Scientist: The target is a YbjN domain-containing protein from Actinomycetota: MREVLETRIDAWLEDPESDVEYAEELEGRWAVRMKQETRDATTVWFAPGTRSLSYEAYVLPVPEGSTSVYEQALIRNSRSWRAFFALDGEGGLVLRGRLAASQVNHEELDRVLGEIYDMVEVAFRSLVHAAFSSREKSV

The starting binder is a nanobody, numbered sequentially along its chain: EVQLVESGGGQVETGGSLRLSCQASGSTSGVNAYAWFRQRPGKEREFVATIFIKDEIPTYGSSVKGRFTISRDNAKSTVYLQMNSLKPEDTAVYYCYALRNGKESWGQGTQVTVSS

Here is the predicted structure of the unmutated complex.
């Protein structure tokens, strides 16, 4: 699993068609940063465990009571396959998921990165608006 | 909680530059993000830029991407917005914002006026 992940990350970095612009290993976890259009970049953290590969990407911090953010996230989750919006317990909204170790291959890693890319591209501006745009809070 | 004080607003000609500062004080430990928002005349408040403490990757609204830069000086608890290539449509009240464990804090705002 770890070797498959490392090999695929190296291939992303070498591919001129890839949105991946930077990657770094930190204490057994890999940060993979990809360029996006709706915002500068998204960093996906990959954490190999014994039986699974976990991944997470931070999306945005969420004010208390942001029911529109939660509703949007839940609706979008109904269409996702590999990455799901979740609250991180620290005031943030993240995209996270995991693959069983037996399912980790280059194609599945591409699909994980691609789904996270797409979900952020489609949702980020709407989520920012839902979280922060309030005529009542402008006072 | 978190208190925010903006400075650096003012009047500048089209094509000019301006740097906004936001001094954060109070319970700044645990802040998840700092951001800048603006309210243009006759418009709703809109997102300008944010920097997430967790990954320190800045994010920009489409109308300012490539012209504005958000940055942070952690030691001074200060957030900056460098505004370059300013246009009349950048005229707005600019607000500093902090989000800490779901709780929002807003500054009072600073006026930026870009003349033709």
């Amino acid at each position: 699993m770890r070797e498959v992940l490392e090999t695929r990350i190296d291939a992303w970095l070498e591919d001129p068609e890839s949105d991946v612009e930077y990657a770094e290993e930190l204490e057994g976890r890999w940060a993979v940063r990809m360029k996006q259009e709706t915002r500068d970049a998204t960093t996906v953290w990959f954490a190999p465990g014994t039986r699974s590969l976990s991944y997470e990407a931070y999306v945005l911090p969420v004010p208390e009571g942001s029911t529109s953010v939660y509703e949007q996230a839940l609706i979008r989750n109904s269409r996702s396959w590999r990455a799901f919006f979740a609250l991180d317990g620290e005031g943030g909204l993240v995209l996270r998921g995991r693959l069983a170790a037996s399912q980790v291959n280059h194609e599945e890693l591409d699909r994980v990165l691609g789904e996270i890319y797409d979900m952020v591209e489609v949702a980020f501006r709407s989520l920012v608006h839902a979280a922060f745009s309030s005529r009542e809070k402008s006072v | 909680e978190v208190q925010l004080v903006e400075s650096g607003g003012g009047q500048v000609e089209t094509g000019g530059s301006l740097r906004l500062s936001c001094q954060a004080s109070g319970s700044t430990s645990g802040v998840n993000a700092y951001a800048w928002f603006r309210q243009r005349p006759g418009k709703e408040r809109e997102f300008v830029a944010t920097i997430f403490i967790k990954d320190e990757i800045p994010t920009y609204g489409s109308s300012v991407k490539g012209r504005f830069t958000i940055s942070r000086d952690n030691a001074k608890s200060t957030v900056y917005l460098q505004m370059n290539s300013l246009k009349p449509e950048d005229t707005a009240v600019y607000y500093c914002y902090a989000l800490r464990n779901g709780k929002e804090s807003w500054g009072q705002g600073t006026q930026v006026t870009v003349s033709s």

Colleague: Every structure and binding effect here is a computer prediction, not a measurement.

Scientist: What happens with I57K, in the binder's CDR2?

Colleague: It probably ranks lower than the starting design, which remains the parent. Ile57 rests against the target's Arg33 and Ala41, whereas lysine forms a salt bridge with target Glu24. The binder shifts, and its Asn32 loses a hydrogen bond while its Thr59 leaves target Phe124. The new charge pair may not repay those losses.

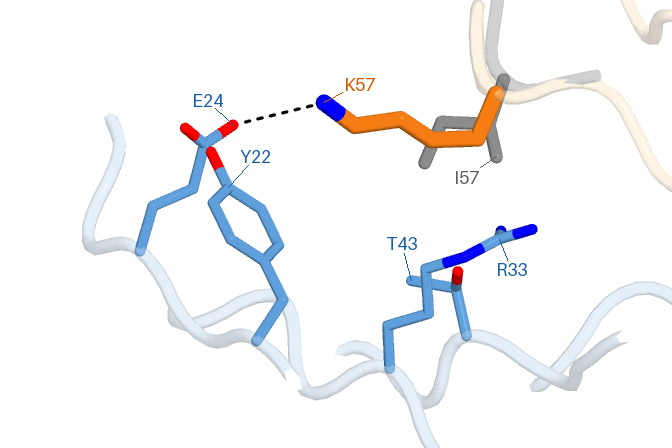
I57K near target Glu24 and Arg33, with the old binder overlaid on the new pose, the old side chain gray, the new one orange and target residues blue. Throughout, dashed lines are the polar contacts of just the one model drawn; a bond that most other predictions lack is treated as absent in the text.

Scientist: How about F52I+K54R, in the same loop?

Colleague: The pair is predicted to be advantageous and becomes the parent. Phe52 lies along the target from Tyr58 to Pro61, while the smaller isoleucine retains only Tyr58. Arg54 keeps lysine's salt bridge to target Glu56 and adds Asp88, an acidic pairing that plausibly suits its broad charged group. The pose adjusts, and binder Tyr60 gains backbone hydrogen bonds with target Asp40. Neither mutation can be credited separately.

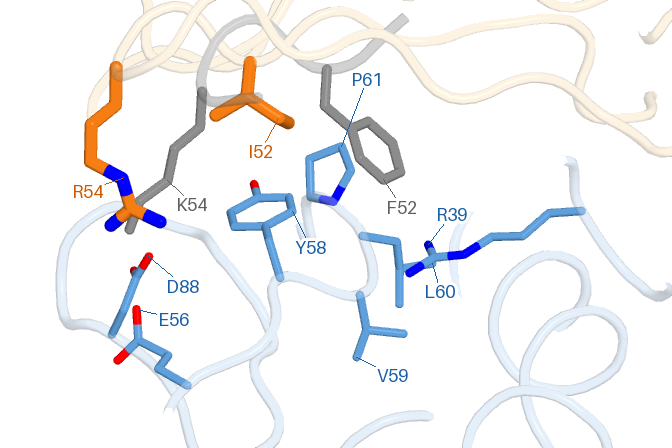
F52I+K54R with target Glu56, Tyr58, Pro61 and Asp88.

Scientist: What does N101P do in CDR3?

Colleague: It is inferior by the score, so the parent stays. Asn101 only grazes target Glu64, and proline only grazes Glu90. However, the binder moves, and its neighboring Gly102 loses a backbone hydrogen bond with target Glu64. Proline restricts the backbone, so it may disturb the loop shape that supports this bond.

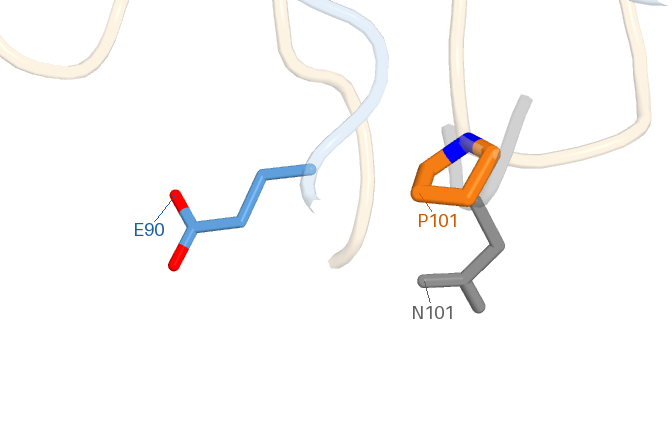
N101P beside target Glu90.

Scientist: And E104M, further along CDR3?

Colleague: That ranks lower and is dropped. Both side chains lean on target Pro63. Elsewhere, binder Leu99 loses its contact with that proline, while contacts appear with target His129 and Trp45. These mixed changes don't clearly explain the result.

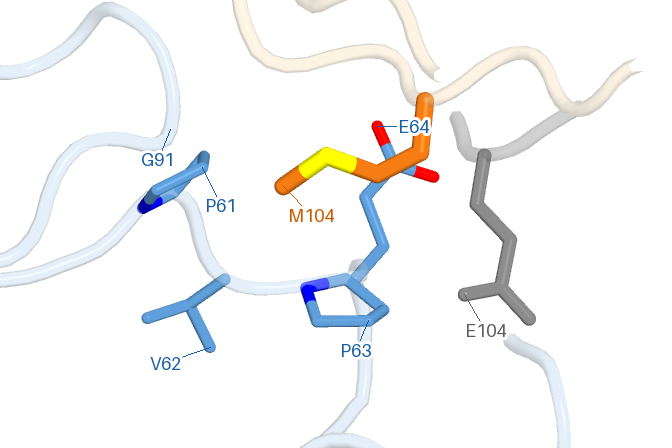
E104M beside the target stretch from Pro61 to Glu64.

Scientist: How does P58I fare in CDR2?

Colleague: By the model it is more likely to bind, and it is carried forward. Pro58 hardly reaches the target, but Ile58 hydrogen-bonds through its backbone to Asp40 in a target loop. Proline has no amide hydrogen to donate, so the benefit may owe more to freeing the backbone than to isoleucine itself. In the shifted pose, binder Ile52 also reaches target Leu60 and Pro61.

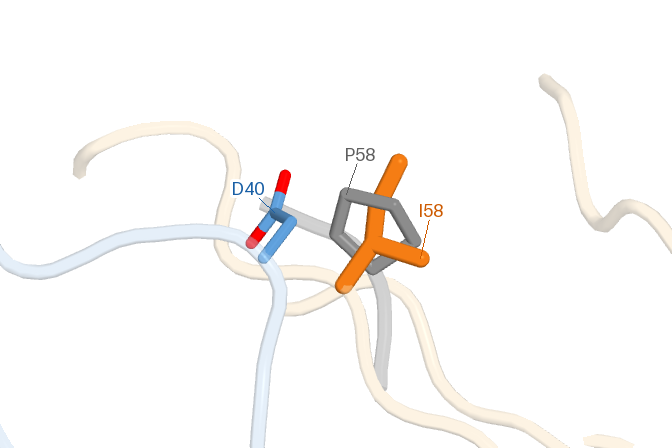
P58I at target Asp40, with the old binder overlaid on the new pose.

Scientist: What comes of N32G, in CDR1?

Colleague: It is predicted to be damaging, and Asn32 stays. The asparagine sits against target Pro61, which glycine scarcely touches. Removing the side chain probably sacrifices useful packing and may loosen the loop, even though binder Leu99 picks up target Val62.

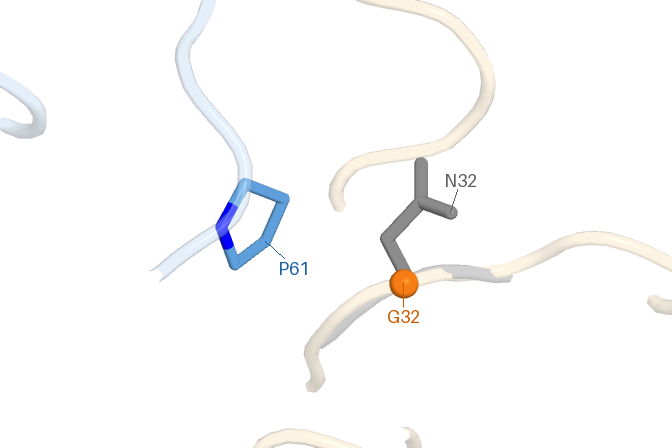
N32G next to target Pro61.

Scientist: The next step is D55F, in CDR2. How does it compare?

Colleague: It ranks far below the parent and is discarded. Asp55 contacts target Thr43 and hydrogen-bonds through its backbone to Arg33. Phenylalanine settles against target Tyr58 instead, while binder Ile57 loses that tyrosine and binder Arg54 loses its salt bridge to Glu56. The bulky ring seems to disrupt how its neighbors meet the target's strands.

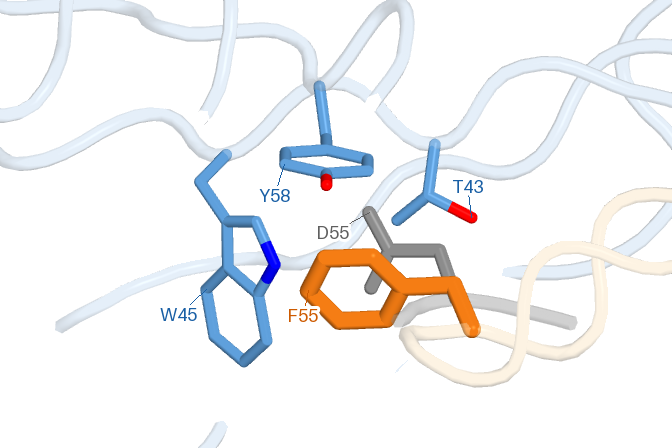
D55F among target Thr43, Trp45 and Tyr58.

Scientist: What about L99F, in CDR3?

Colleague: The model makes it far less likely to bind, so Leu99 is retained. Leucine lies against target Pro61 and Pro63, and phenylalanine adds Val62 and Gly91. Yet binder Asn32, Ile57 and Thr59 lose contacts with target Pro61, Tyr58 and Thr38, respectively. A larger residue can touch more locally while apparently spoiling the fit elsewhere.

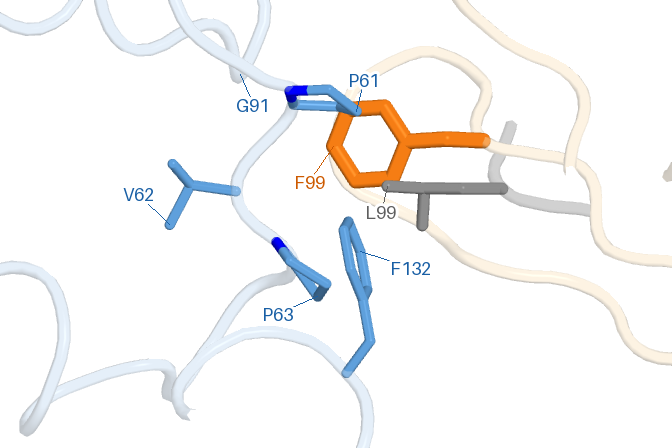
L99F with target Pro61, Val62, Pro63 and Gly91.

Scientist: And G102R, also in CDR3?

Colleague: It is superior by the score and becomes the parent. Glycine offers only a backbone hydrogen bond with target Glu64. Arginine preserves it, lies against target Pro63, Glu64 and Gly91, and hydrogen-bonds to Tyr70 and the backbone of Val62. Its long stem and hydrogen-donating tip seem well matched to this target loop, and no contacts are lost elsewhere.

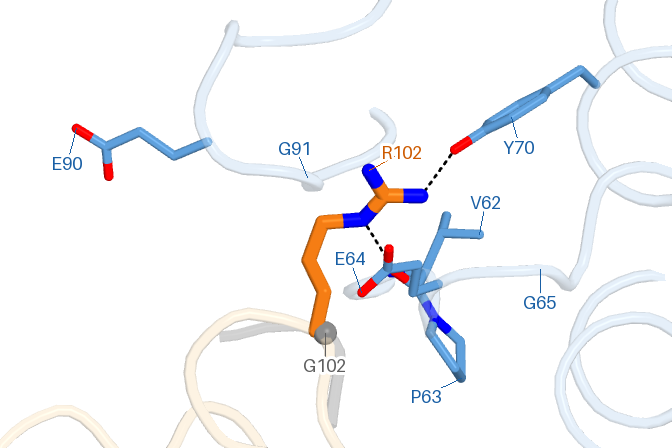
G102R with target Val62, Pro63, Glu64, Tyr70 and Gly91.

Scientist: What follows from I53V+K103G, spanning CDR2 and CDR3?

Colleague: The combination is predicted to be very damaging and is set aside. Neither residue at binder position 53 contacts the target consistently, and Lys103 merely brushes target Glu64, a touch that glycine gives up. Still, binder Arg54 loses its salt bridge to Glu56, and binder Asp55 and Phe47 lose contacts, despite new packing on target Phe132. The mutated positions may support loop shape, but their effects can't be separated.

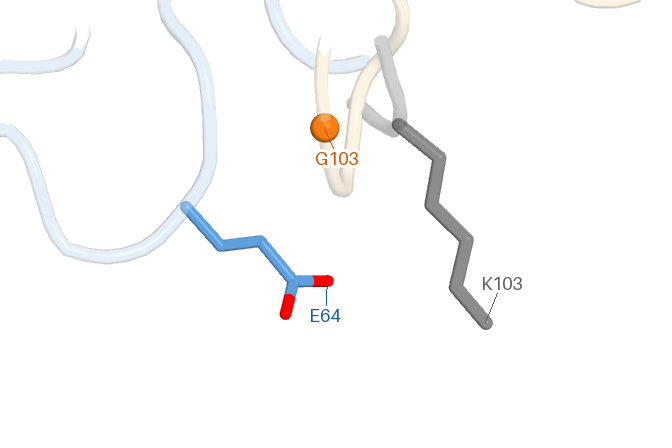
K103G near target Glu64.

Scientist: How does I57V+Y97F do, again in CDR2 and CDR3?

Colleague: It ranks much lower, leaving the parent unchanged. Ile57 spans target Arg39 and Tyr58, but the shorter valine reaches only Arg39, and binder Asp55, Ile58 and Thr59 also lose contacts. Phe97 meets target Phe132 just as tyrosine does. The visible losses cluster in CDR2, although removing the tyrosine hydroxyl could matter too.

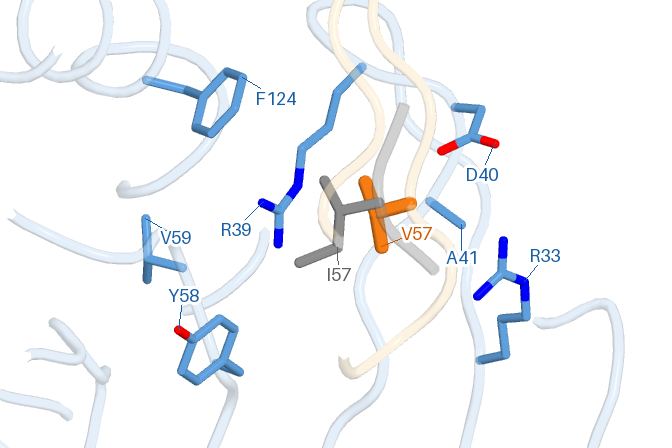
I57V with target Arg39, Asp40 and Tyr58.

Scientist: And the combination I57V+K103G?

Colleague: By the score it is inferior, and it isn't kept. The nanobody adopts a different pose: Val57 leaves target Arg39 and Tyr58 for a glancing touch on His129, and Gly103 skims Tyr58 and Pro61 instead of Glu64. With the whole binder repositioned, this says little about either mutation alone.

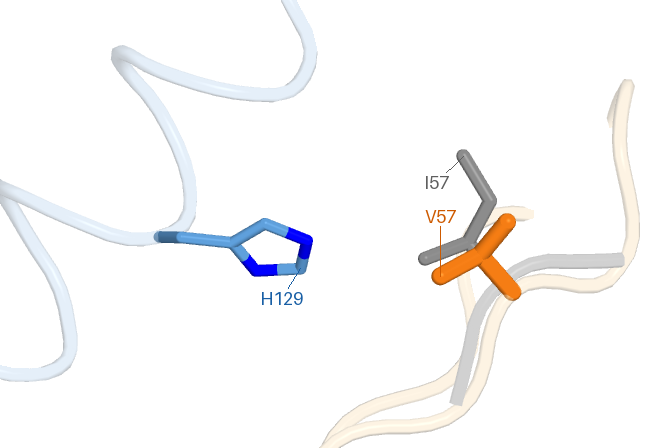
I57V near target His129, with the old binder overlaid on the new pose.

Scientist: What does T59M do in CDR2?

Colleague: It ranks higher and is the new parent. Threonine hydrogen-bonds to the backbone of target Thr38 and touches Arg39 and Phe124. Methionine gives up that bond but keeps the packing and extends it to Arg125 and Val128 on a target helix. A long, flexible, nonpolar chain appears to suit this surface. Binder Ala33 and Thr50 also gain contact with target Phe132.

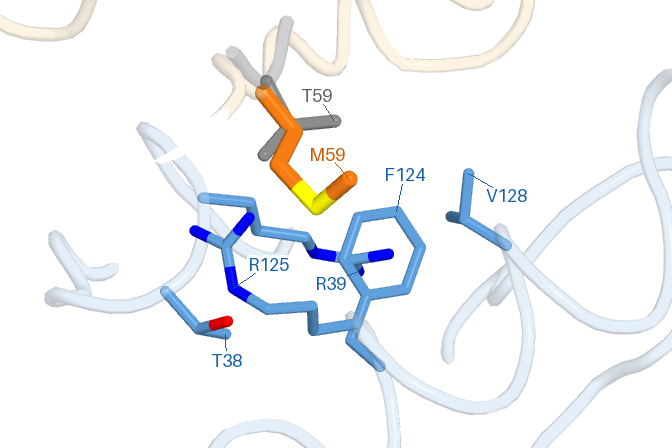
T59M with target Thr38, Arg39, Phe124, Arg125 and Val128.

Scientist: How about A33E+I57M, in CDR1 and CDR2?

Colleague: That design is much less likely to bind, by the model, and is dropped. Glu33 exchanges alanine's contact with target Phe132 for Pro61 and a salt bridge to Arg135. Met57 keeps target Arg39 and Tyr58 but loses Phe124, and binder Phe47 moves from Val128 to Phe132. Disturbed hydrophobic packing may outweigh the salt bridge, though either mutation could be responsible.

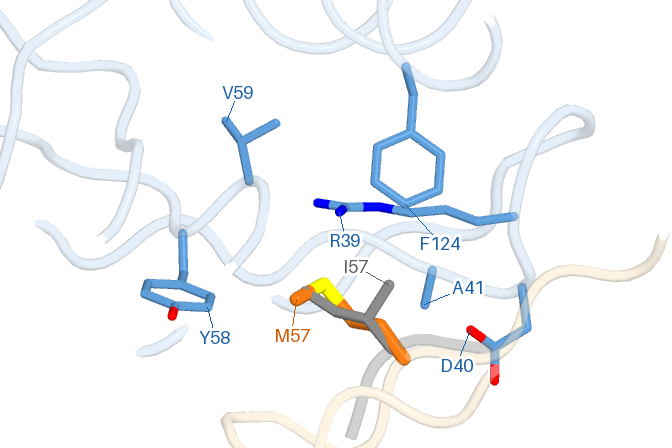
I57M with target Arg39, Tyr58 and Phe124.

Scientist: What does I57V do on its own?

Colleague: It is predicted to be damaging, so Ile57 stays. In this parent, isoleucine touches target Arg39, Tyr58 and Phe124. Valine, just one carbon smaller, loses both aromatic partners, and binder Asp55 loses its hydrogen bond to target Trp45. Isoleucine's extra reach seems to help seat the loop.

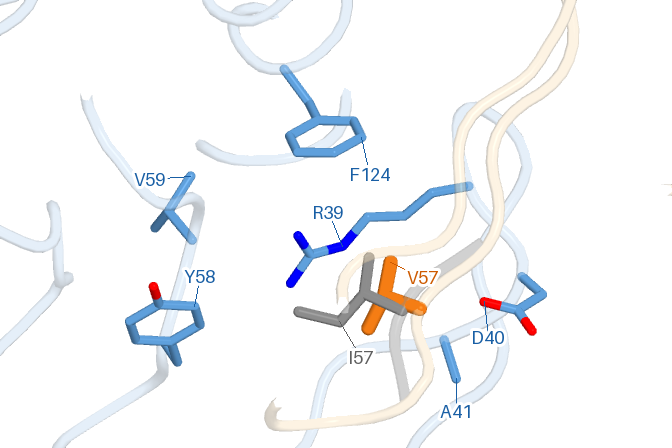
I57V with target Arg39, Tyr58 and Phe124.

Scientist: And D55F, now on the current parent?

Colleague: Again it is far inferior by the score and is rejected. The ring lies against target Trp45 and Tyr58, replacing aspartate's hydrogen bonds with Trp45 and Arg33 and its contact with Thr43. Binder Arg54 once more loses its salt bridge to Glu56. Seeing this in both backgrounds suggests that a small polar residue fits here, despite the aromatic surroundings.

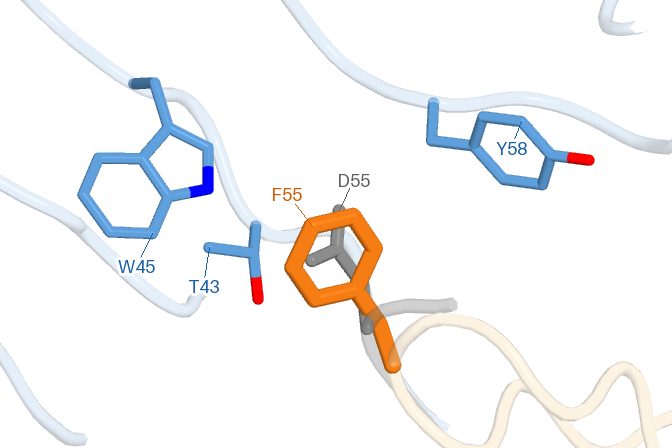
D55F beside target Thr43, Trp45 and Tyr58.

Scientist: What is the effect of K103R, in CDR3?

Colleague: It is predicted to be tolerated, ranking about level with the parent, which is kept. Lysine only skims target Glu64, and arginine finds no lasting partner. Binder Asp55 loses its bond to target Trp45 without evident cost. Exchanging positive side chains at the edge of the interface seems to matter little.

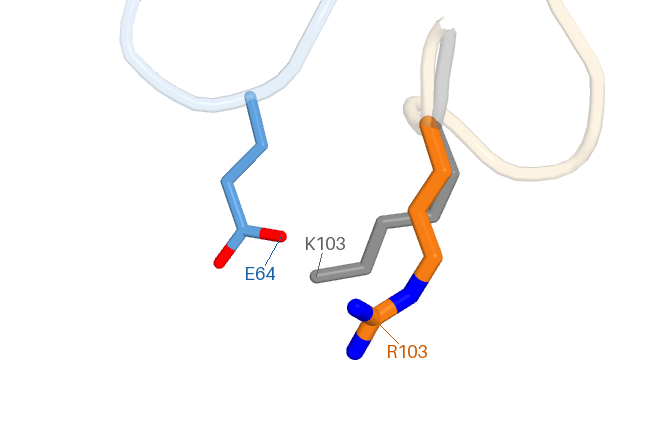
K103R near target Glu64.

Scientist: And Y97L, in the same loop?

Colleague: This step ranks lower, so Tyr97 remains. Leucine still meets target Phe132, but binder Glu104 and Trp106 lose their contacts with target Ser133, and Asp55 loses its bond to target Trp45. The larger, flat tyrosine may position the surrounding residues better.

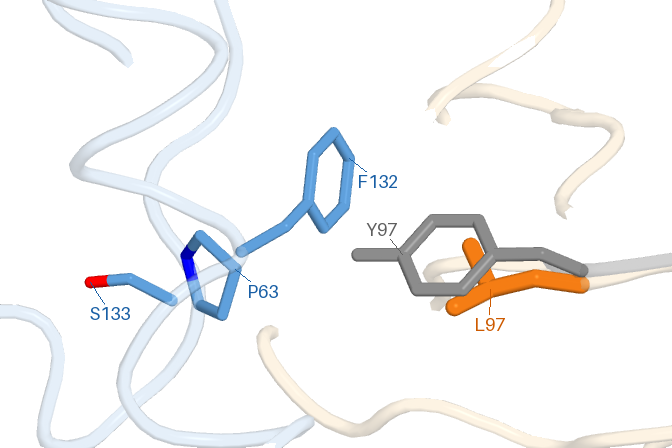
Y97L with target Pro63, Phe132 and Ser133.

Scientist: Which design comes out best overall?

Colleague: The one carrying F52I+K54R+P58I+T59M+G102R. It ranks far higher than the start, and its interface is predicted with confidence. Its sequence is: EVQLVESGGGQVETGGSLRLSCQASGSTSGVNAYAWFRQRPGKEREFVATIIIRDEIIMYGSSVKGRFTISRDNAKSTVYLQMNSLKPEDTAVYYCYALRNRKESWGQGTQVTVSS

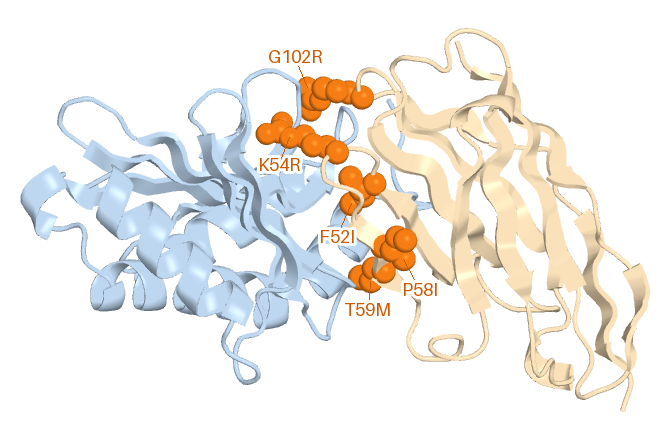
The whole final complex, with the target pale blue, the binder pale orange and side chains that differ from the start as orange spheres.

Scientist: So what does this target want from a binder?

Colleague: In CDR2, the predictions favor Arg54 facing the target's acidic Glu56 and Asp88, accompanied by Ile52, and a small polar Asp55 beside target Thr43 and Trp45. They favor Ile57 against target Tyr58 and Phe124, a residue at 58 whose backbone can bond to target Asp40, and a long nonpolar Met59 reaching the target helix at Val128.

Elsewhere, they favor Arg102 bonding to the target's Val62 to Glu64 loop and Tyr70, Asn32 and a moderately sized Leu99 against target Pro61, and Tyr97 against target Phe132.

They disfavor phenylalanine at binder positions 55 and 99, valine and probably lysine at 57, glycine at 32, leucine at 97, proline at 101 and methionine at 104. In these models, a new salt bridge or a larger patch of contact often fails to help when existing interactions are lost along the way.